The starting design was a nanobody directed at a Thoeris anti-defense Tad2 family protein from Bacilli.

Target sequence: MTFGKAFELIKGDGTLKMRLPFWHKNTYVNFAVDYFTSAYLVVHSDKGIVPWTPTYPEMFSDEWEVSQMEKD

Starting nanobody: EVQLVESGGGVVQPGGSLRLSCVASRIIFSLYNMAWYRQTPGNQRDWLATIFSDGSTYYADSVKGRFTVSRDNAKNTVYLQMNSLRPEDTALYYCRDLNYGYWGQGTLVTVSS

No binding was measured; every structure and effect described here came from a predictive model. Numbering runs sequentially along each chain, without an antibody scheme.

The nanobody sat with CDR2 against a helix near the target's N-terminus. Its Thr50 lay against target Leu9, Phe52 against Lys5 and Leu9, and Tyr58 against Met1 and Lys5, while Asp54 formed a salt bridge and Ser56 a hydrogen bond with Lys5. From CDR3, Arg96 hydrogen-bonded to the backbone of target Gly12. In the framework, Tyr37 hydrogen-bonded to target Asp13, Asp46 paired with Lys71, and Trp47 covered Leu9 and Leu16 while making a backbone hydrogen bond with Gln68.

Each mutant was built on and compared with the reference, meaning the best design up to that point. Substitutions always refer to the nanobody.

## Mutant 1: N33R/Y58V

Asn33, in CDR1, only grazed target Glu8, whereas Tyr58 rested against Met1 and Lys5. For predicted binding, N33R/Y58V was strongly detrimental. The mutant could not be placed reliably on the target. Valine may have been too short to replace the ring, but the arginine could also have been responsible.

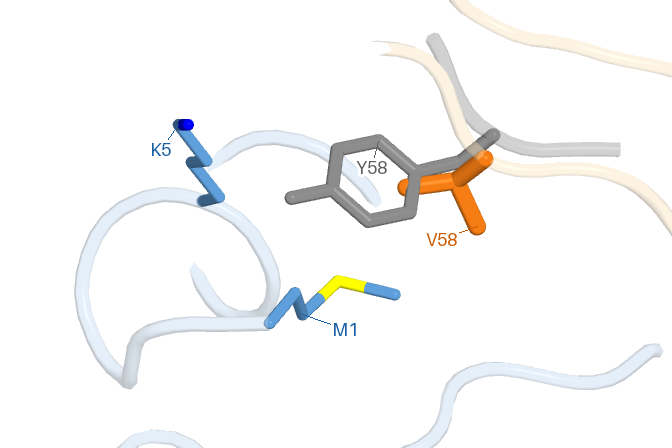
Y58V beside target Met1 and Lys5, with the old side chain gray, the new one orange and target residues blue. Throughout, dashed lines are the polar contacts of just the one model drawn; the text goes by what most predictions agree on, which may be fewer bonds.

## Mutant 2: Y100E

Tyr100, in CDR3, had no lasting contact with the target. Applied to this binder, Y100E was predicted to be beneficial, and it became the reference. The glutamate made no lasting contact either, so the contacts did not explain the gain.

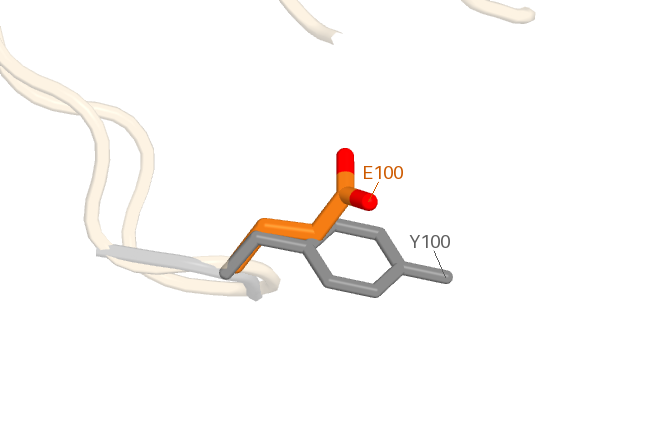
Y100E, with no target residue near enough to be drawn.

## Mutant 3: I28T/F52R

Ile28, in CDR1, did not engage the target, while Phe52 lay across target Lys5 and Leu9. With I28T/F52R, the binder was expected to bind far worse. No dependable pose emerged. Arginine was the likelier culprit, since it would replace a hydrophobic ring with positive charge beside a lysine.

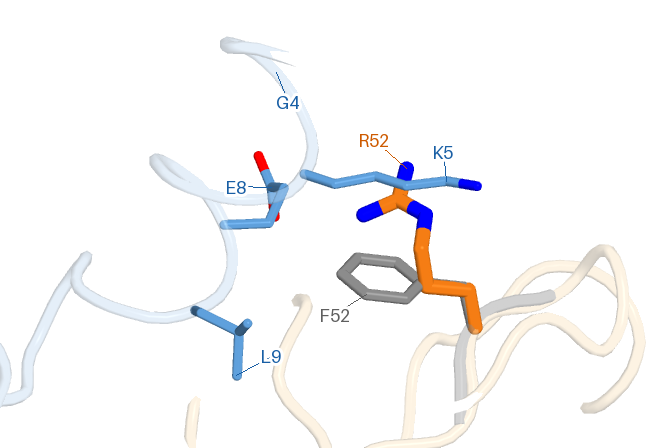
F52R near target Lys5, Glu8 and Leu9, with the mutant overlaid on the reference pose.

## Mutant 4: F52Q/Y58W

These substitutions replaced both CDR2 rings that covered target Met1, Lys5 and Leu9. In the model, F52Q/Y58W strongly disfavored complex formation, and the binding mode became uncertain. Glutamine is a polar partner for leucine and tryptophan might have crowded the site, but their effects could not be separated.

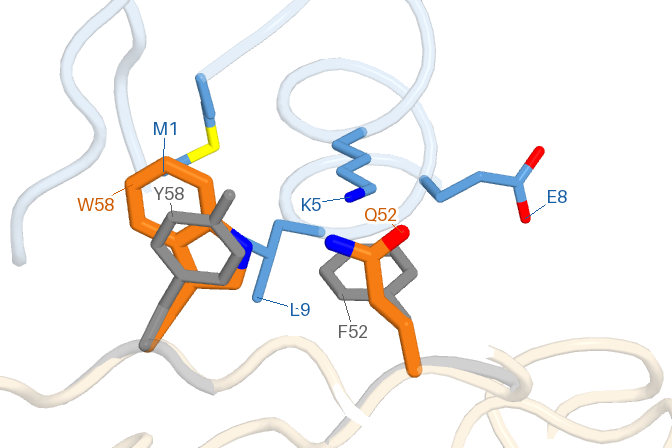
F52Q/Y58W overlaid on the reference pose, near target Met1, Lys5, Glu8 and Leu9.

## Mutant 5: F52Y/Y58K

Phe52 and Tyr58 both leaned on target Lys5. With F52Y/Y58K, predicted binding was much poorer, and no convincing complex formed. Tyrosine adds only a hydroxyl to phenylalanine, so I would suspect the lysine, which could repel Lys5, although the hydroxyl was never tested alone.

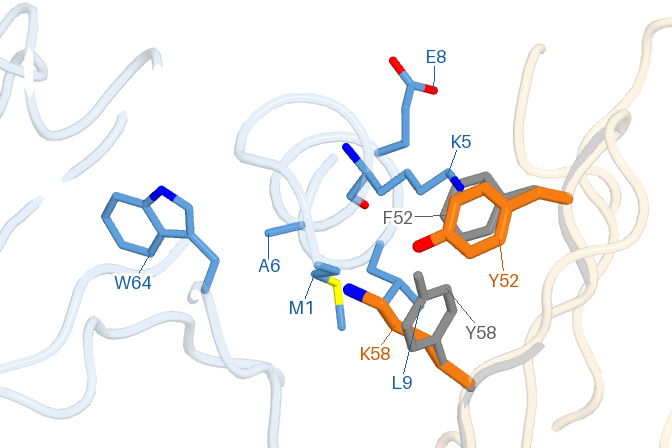
F52Y/Y58K overlaid on the reference pose, with target residues including Met1, Lys5, Leu9 and Trp64.

## Mutant 6: F52S/L98E

Here the change to Phe52, against target Lys5 and Leu9, came with one to CDR3 Leu98, which brushed Glu8 and Lys11. Computed binding was greatly diminished by F52S/L98E. The model found no trustworthy placement. Serine would leave much of the helix face uncovered, and glutamate might have been unwelcome near Glu8.

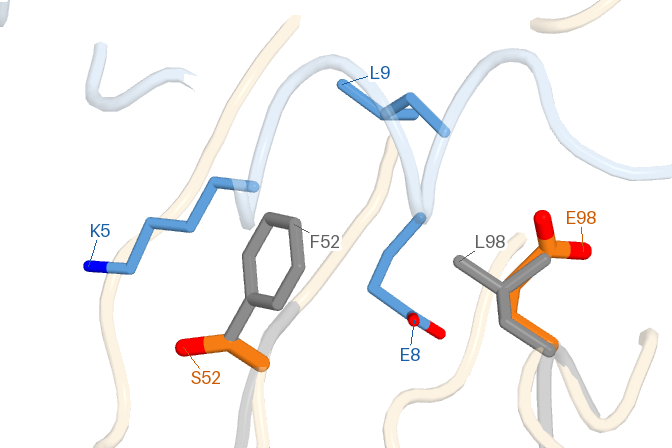
F52S/L98E overlaid on the reference pose, near target Lys5, Glu8 and Leu9.

## Mutant 7: F52I/Y58V

Branched aliphatic side chains replaced the rings over target Met1, Lys5 and Leu9. As far as predicted binding went, F52I/Y58V was highly detrimental, again leaving no reliable pose. Both replacements were hydrophobic, which suggested that the reach or flat shape of at least one ring mattered too.

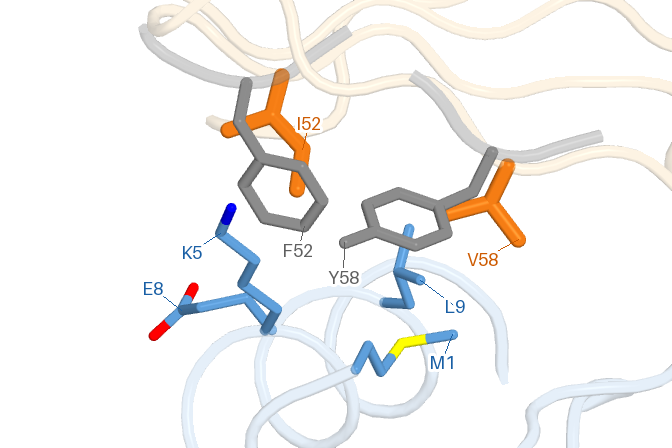
F52I/Y58V with target Met1, Lys5, Glu8 and Leu9.

## Mutant 8: F52W/Y58S

This mutant enlarged the ring against target Lys5 and Leu9 and removed the one against Met1 and Lys5. F52W/Y58S was predicted to be detrimental to binding, though less severely than the preceding pair.

Trp52 contacted Lys5, Glu8 and Leu9, while Ser58 hardly reached Met1. Binder Thr50 lost Leu9, but Asn33 gained a hydrogen bond to Glu8, and Asp46 and Trp47 picked up Gln68 and Val66, respectively. A large ring at 52 may have preserved the pose without making up for the missing tyrosine.

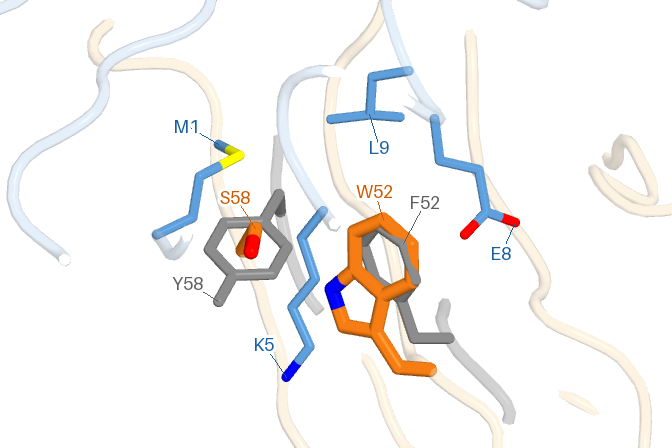
F52W/Y58S with target Met1, Lys5, Glu8 and Leu9.

## Mutant 9: S56G/Y58F

Ser56 hydrogen-bonded to target Lys5, and Tyr58 lay against Met1 and Lys5. With S56G/Y58F, the binder was expected to bind worse. Phe58 kept the tyrosine's contacts and added Leu9, but Gly56 no longer engaged the target. The cost could have come from the lost hydrogen bond, a more flexible loop or the missing tyrosine hydroxyl.

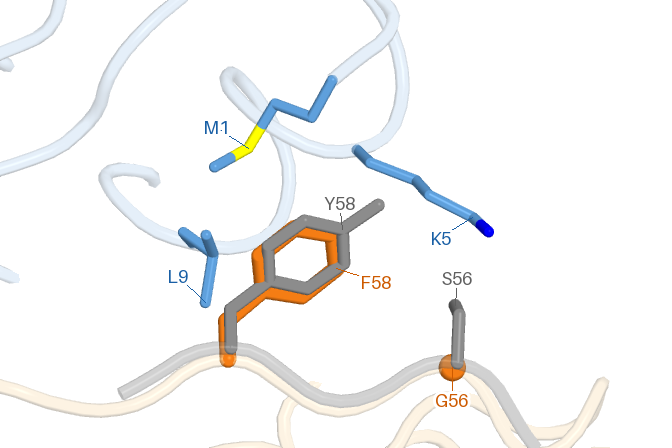
S56G/Y58F with target Met1, Lys5 and Leu9.

## Mutant 10: F52V/Y58I

The rings covering target Met1, Lys5 and Leu9 were exchanged for valine and isoleucine. F52V/Y58I was computed to disfavor complex formation strongly, and its placement was unresolved. As with F52I/Y58V, compact branched side chains probably could not cover the same surface.

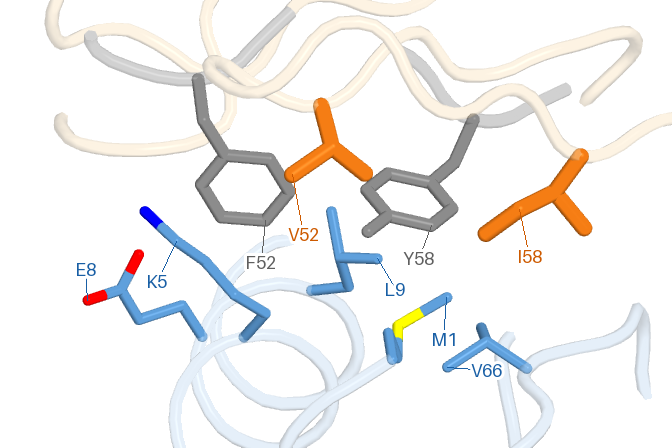
F52V/Y58I with target Met1, Lys5, Glu8, Leu9 and Val66.

## Mutant 11: S56D

This substitution changed only Ser56, the hydrogen-bond partner of target Lys5. With S56D, predicted binding was comparable, and the reference was kept. Asp56 lay against Lys5 and formed a salt bridge with it. Binder Asp54 already paired with that lysine, so another acid may have added too little to repay its desolvation.

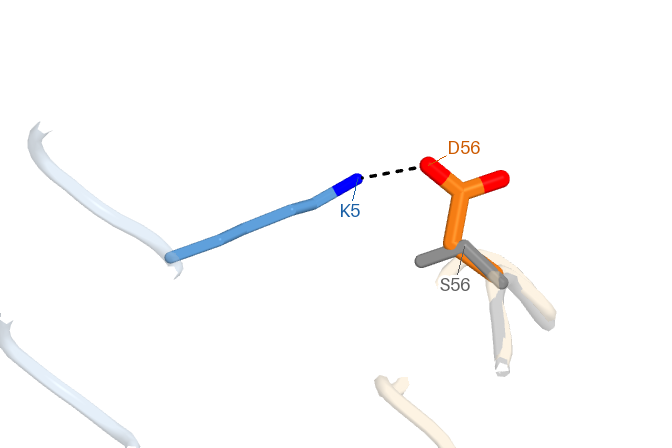
S56D beside target Lys5.

## Mutant 12: T50I/L98H

Thr50 sat against target Leu9, and Leu98 skimmed Glu8 and Lys11. Modelled binding was enhanced by T50I/L98H, which became the reference, with Glu100 retained.

Ile50 kept the Leu9 contact, now with a fully nonpolar side chain. His98 settled against Leu9 and Gly12 and hydrogen-bonded to the Leu9 backbone. Glycine leaves room for a ring to approach a helix closely, which plausibly suited histidine, but this mutant alone could not divide the credit.

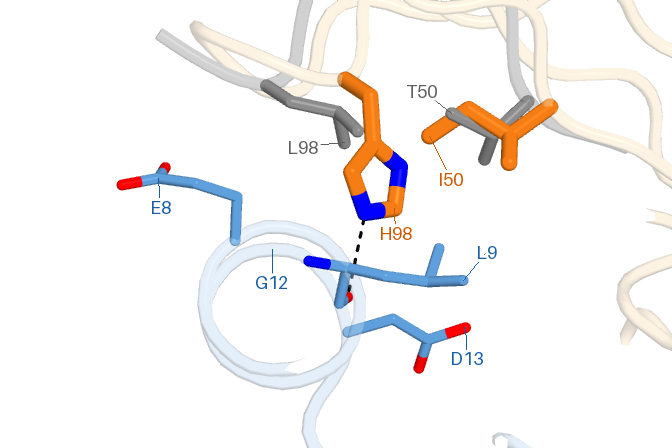
T50I/L98H with target Glu8, Leu9, Gly12 and Asp13.

## Mutant 13: F52R/Y58F

In the new reference, Phe52 rested on target Lys5, and Tyr58 on Met1 and Lys5. For predicted binding, F52R/Y58F was severely detrimental, with no credible pose. Phe58 had been compatible with a defined complex in mutant 9, so suspicion again fell on arginine next to Lys5.

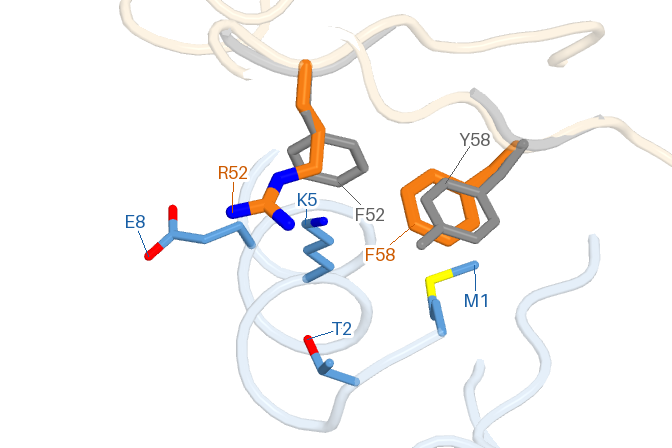
F52R/Y58F overlaid on the reference pose, near target Met1, Thr2, Lys5 and Glu8.

## Mutant 14: I50V/F52D

Ile50 contacted target Leu9, and Phe52 contacted Lys5. I50V/F52D was predicted to be very detrimental to binding.

Val50 still touched Leu9, and Asp52 formed a salt bridge with Lys5. Binder Tyr58 gained Leu9, but Trp47 lost it, and Ser56 lost its hydrogen bond to Lys5. Charge pairing apparently could not replace the ring's cover of the lysine's hydrocarbon stem, though the smaller valine may have contributed.

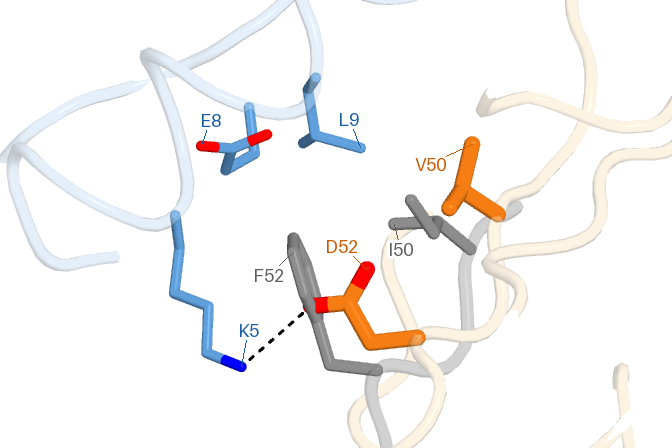
I50V/F52D with target Lys5, Glu8 and Leu9.

## Mutant 15: H98L

His98 lay against target Leu9 and Gly12 and bonded to the Leu9 backbone. With leucine restored and Ile50 still present, the binder was expected to bind worse.

Leu98 touched Leu9 but could not make the hydrogen bond, and binder Arg96 lost its own bond to Gly12. New framework contacts, Gln44 with target Thr15 and Asp46 with Gln68, did not compensate. This reversion isolated a benefit of histidine, probably from anchoring CDR3 to the helix backbone.

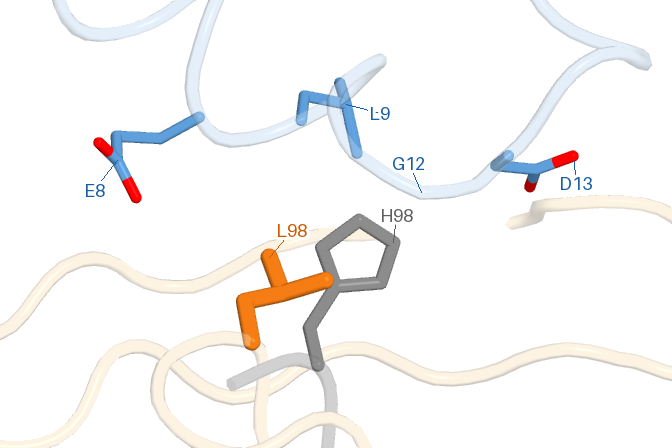
H98L with target Glu8, Leu9, Gly12 and Asp13.

## Mutant 16: L31I/S56Y

Leu31, in CDR1, had no persistent target contact, while Ser56 hydrogen-bonded to target Lys5. In the model, L31I/S56Y favored complex formation, and both substitutions entered the reference.

Tyr56 lay against Met1 and Lys5. Binder Tyr58 gave up Lys5 and instead contacted target Val66, hydrogen-bonding to its backbone. The added ring seemed to extend the aromatic surface and free Tyr58 to reach the strand. Ile31 stayed out of contact, so Tyr56 was the likelier cause, although it was not tested alone.

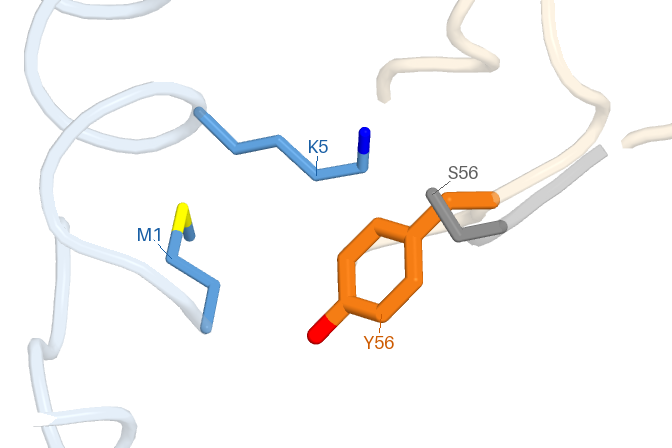
S56Y with target Met1 and Lys5.

## Mutant 17: Y56D/H98S

Tyr56 covered target Met1 and Lys5, and His98 held Leu9 and Gly12. With Y56D/H98S, predicted binding was far poorer.

Asp56 formed a salt bridge with Lys5, and Ser98 only grazed Glu8. Binder Tyr58 lost both its contact and its hydrogen bond with Val66, and Arg45 lost a backbone hydrogen bond with Gln68, although Gln44 gained Thr15. Removing rings from both loops probably loosened the wider interface.

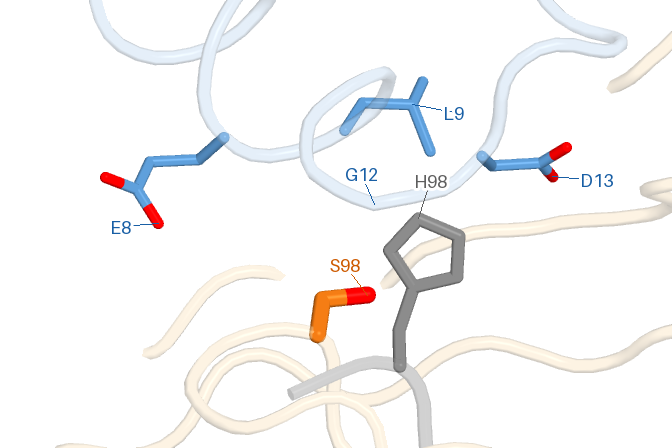
H98S with target Glu8, Leu9, Gly12 and Asp13.

## The final design

The best design was mutant 16, carrying L31I/T50I/S56Y/L98H/Y100E. It was predicted to bind far better than the start, with a confidently modelled interface.

Final nanobody: EVQLVESGGGVVQPGGSLRLSCVASRIIFSIYNMAWYRQTPGNQRDWLAIIFSDGYTYYADSVKGRFTVSRDNAKNTVYLQMNSLRPEDTALYYCRDHNEGYWGQGTLVTVSS

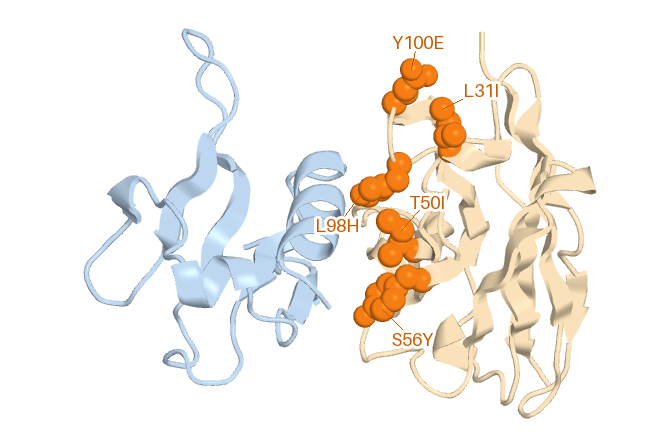
The final complex, with the target pale blue, the binder pale orange and side chains that differ from the start as orange spheres.

## What the target wanted

The predictions favored aromatic cover over target Met1 and Lys5, supplied by binder Phe52, Tyr56 and Tyr58, with the last also hydrogen-bonding to the Val66 backbone. Asp54 provided the countercharge for Lys5. Target Leu9 was met by the hydrophobic Trp47 and Ile50 and by His98, whose ring combined close contact with a bond to the target backbone. Binder Arg96 held Gly12, Tyr37 held Asp13, and Arg45 and Trp47 made backbone hydrogen bonds with Gln68. Glu100 was favored for reasons the contacts did not reveal.

The predictions argued against trading the CDR2 rings for small, branched or charged side chains, and against leucine in place of His98. Every mutant that altered Phe52 fared worse, although each also carried another substitution. Extra salt bridges to Lys5 never accompanied a predicted gain; this surface appeared to prefer rings that covered it and polar groups that reached its backbone.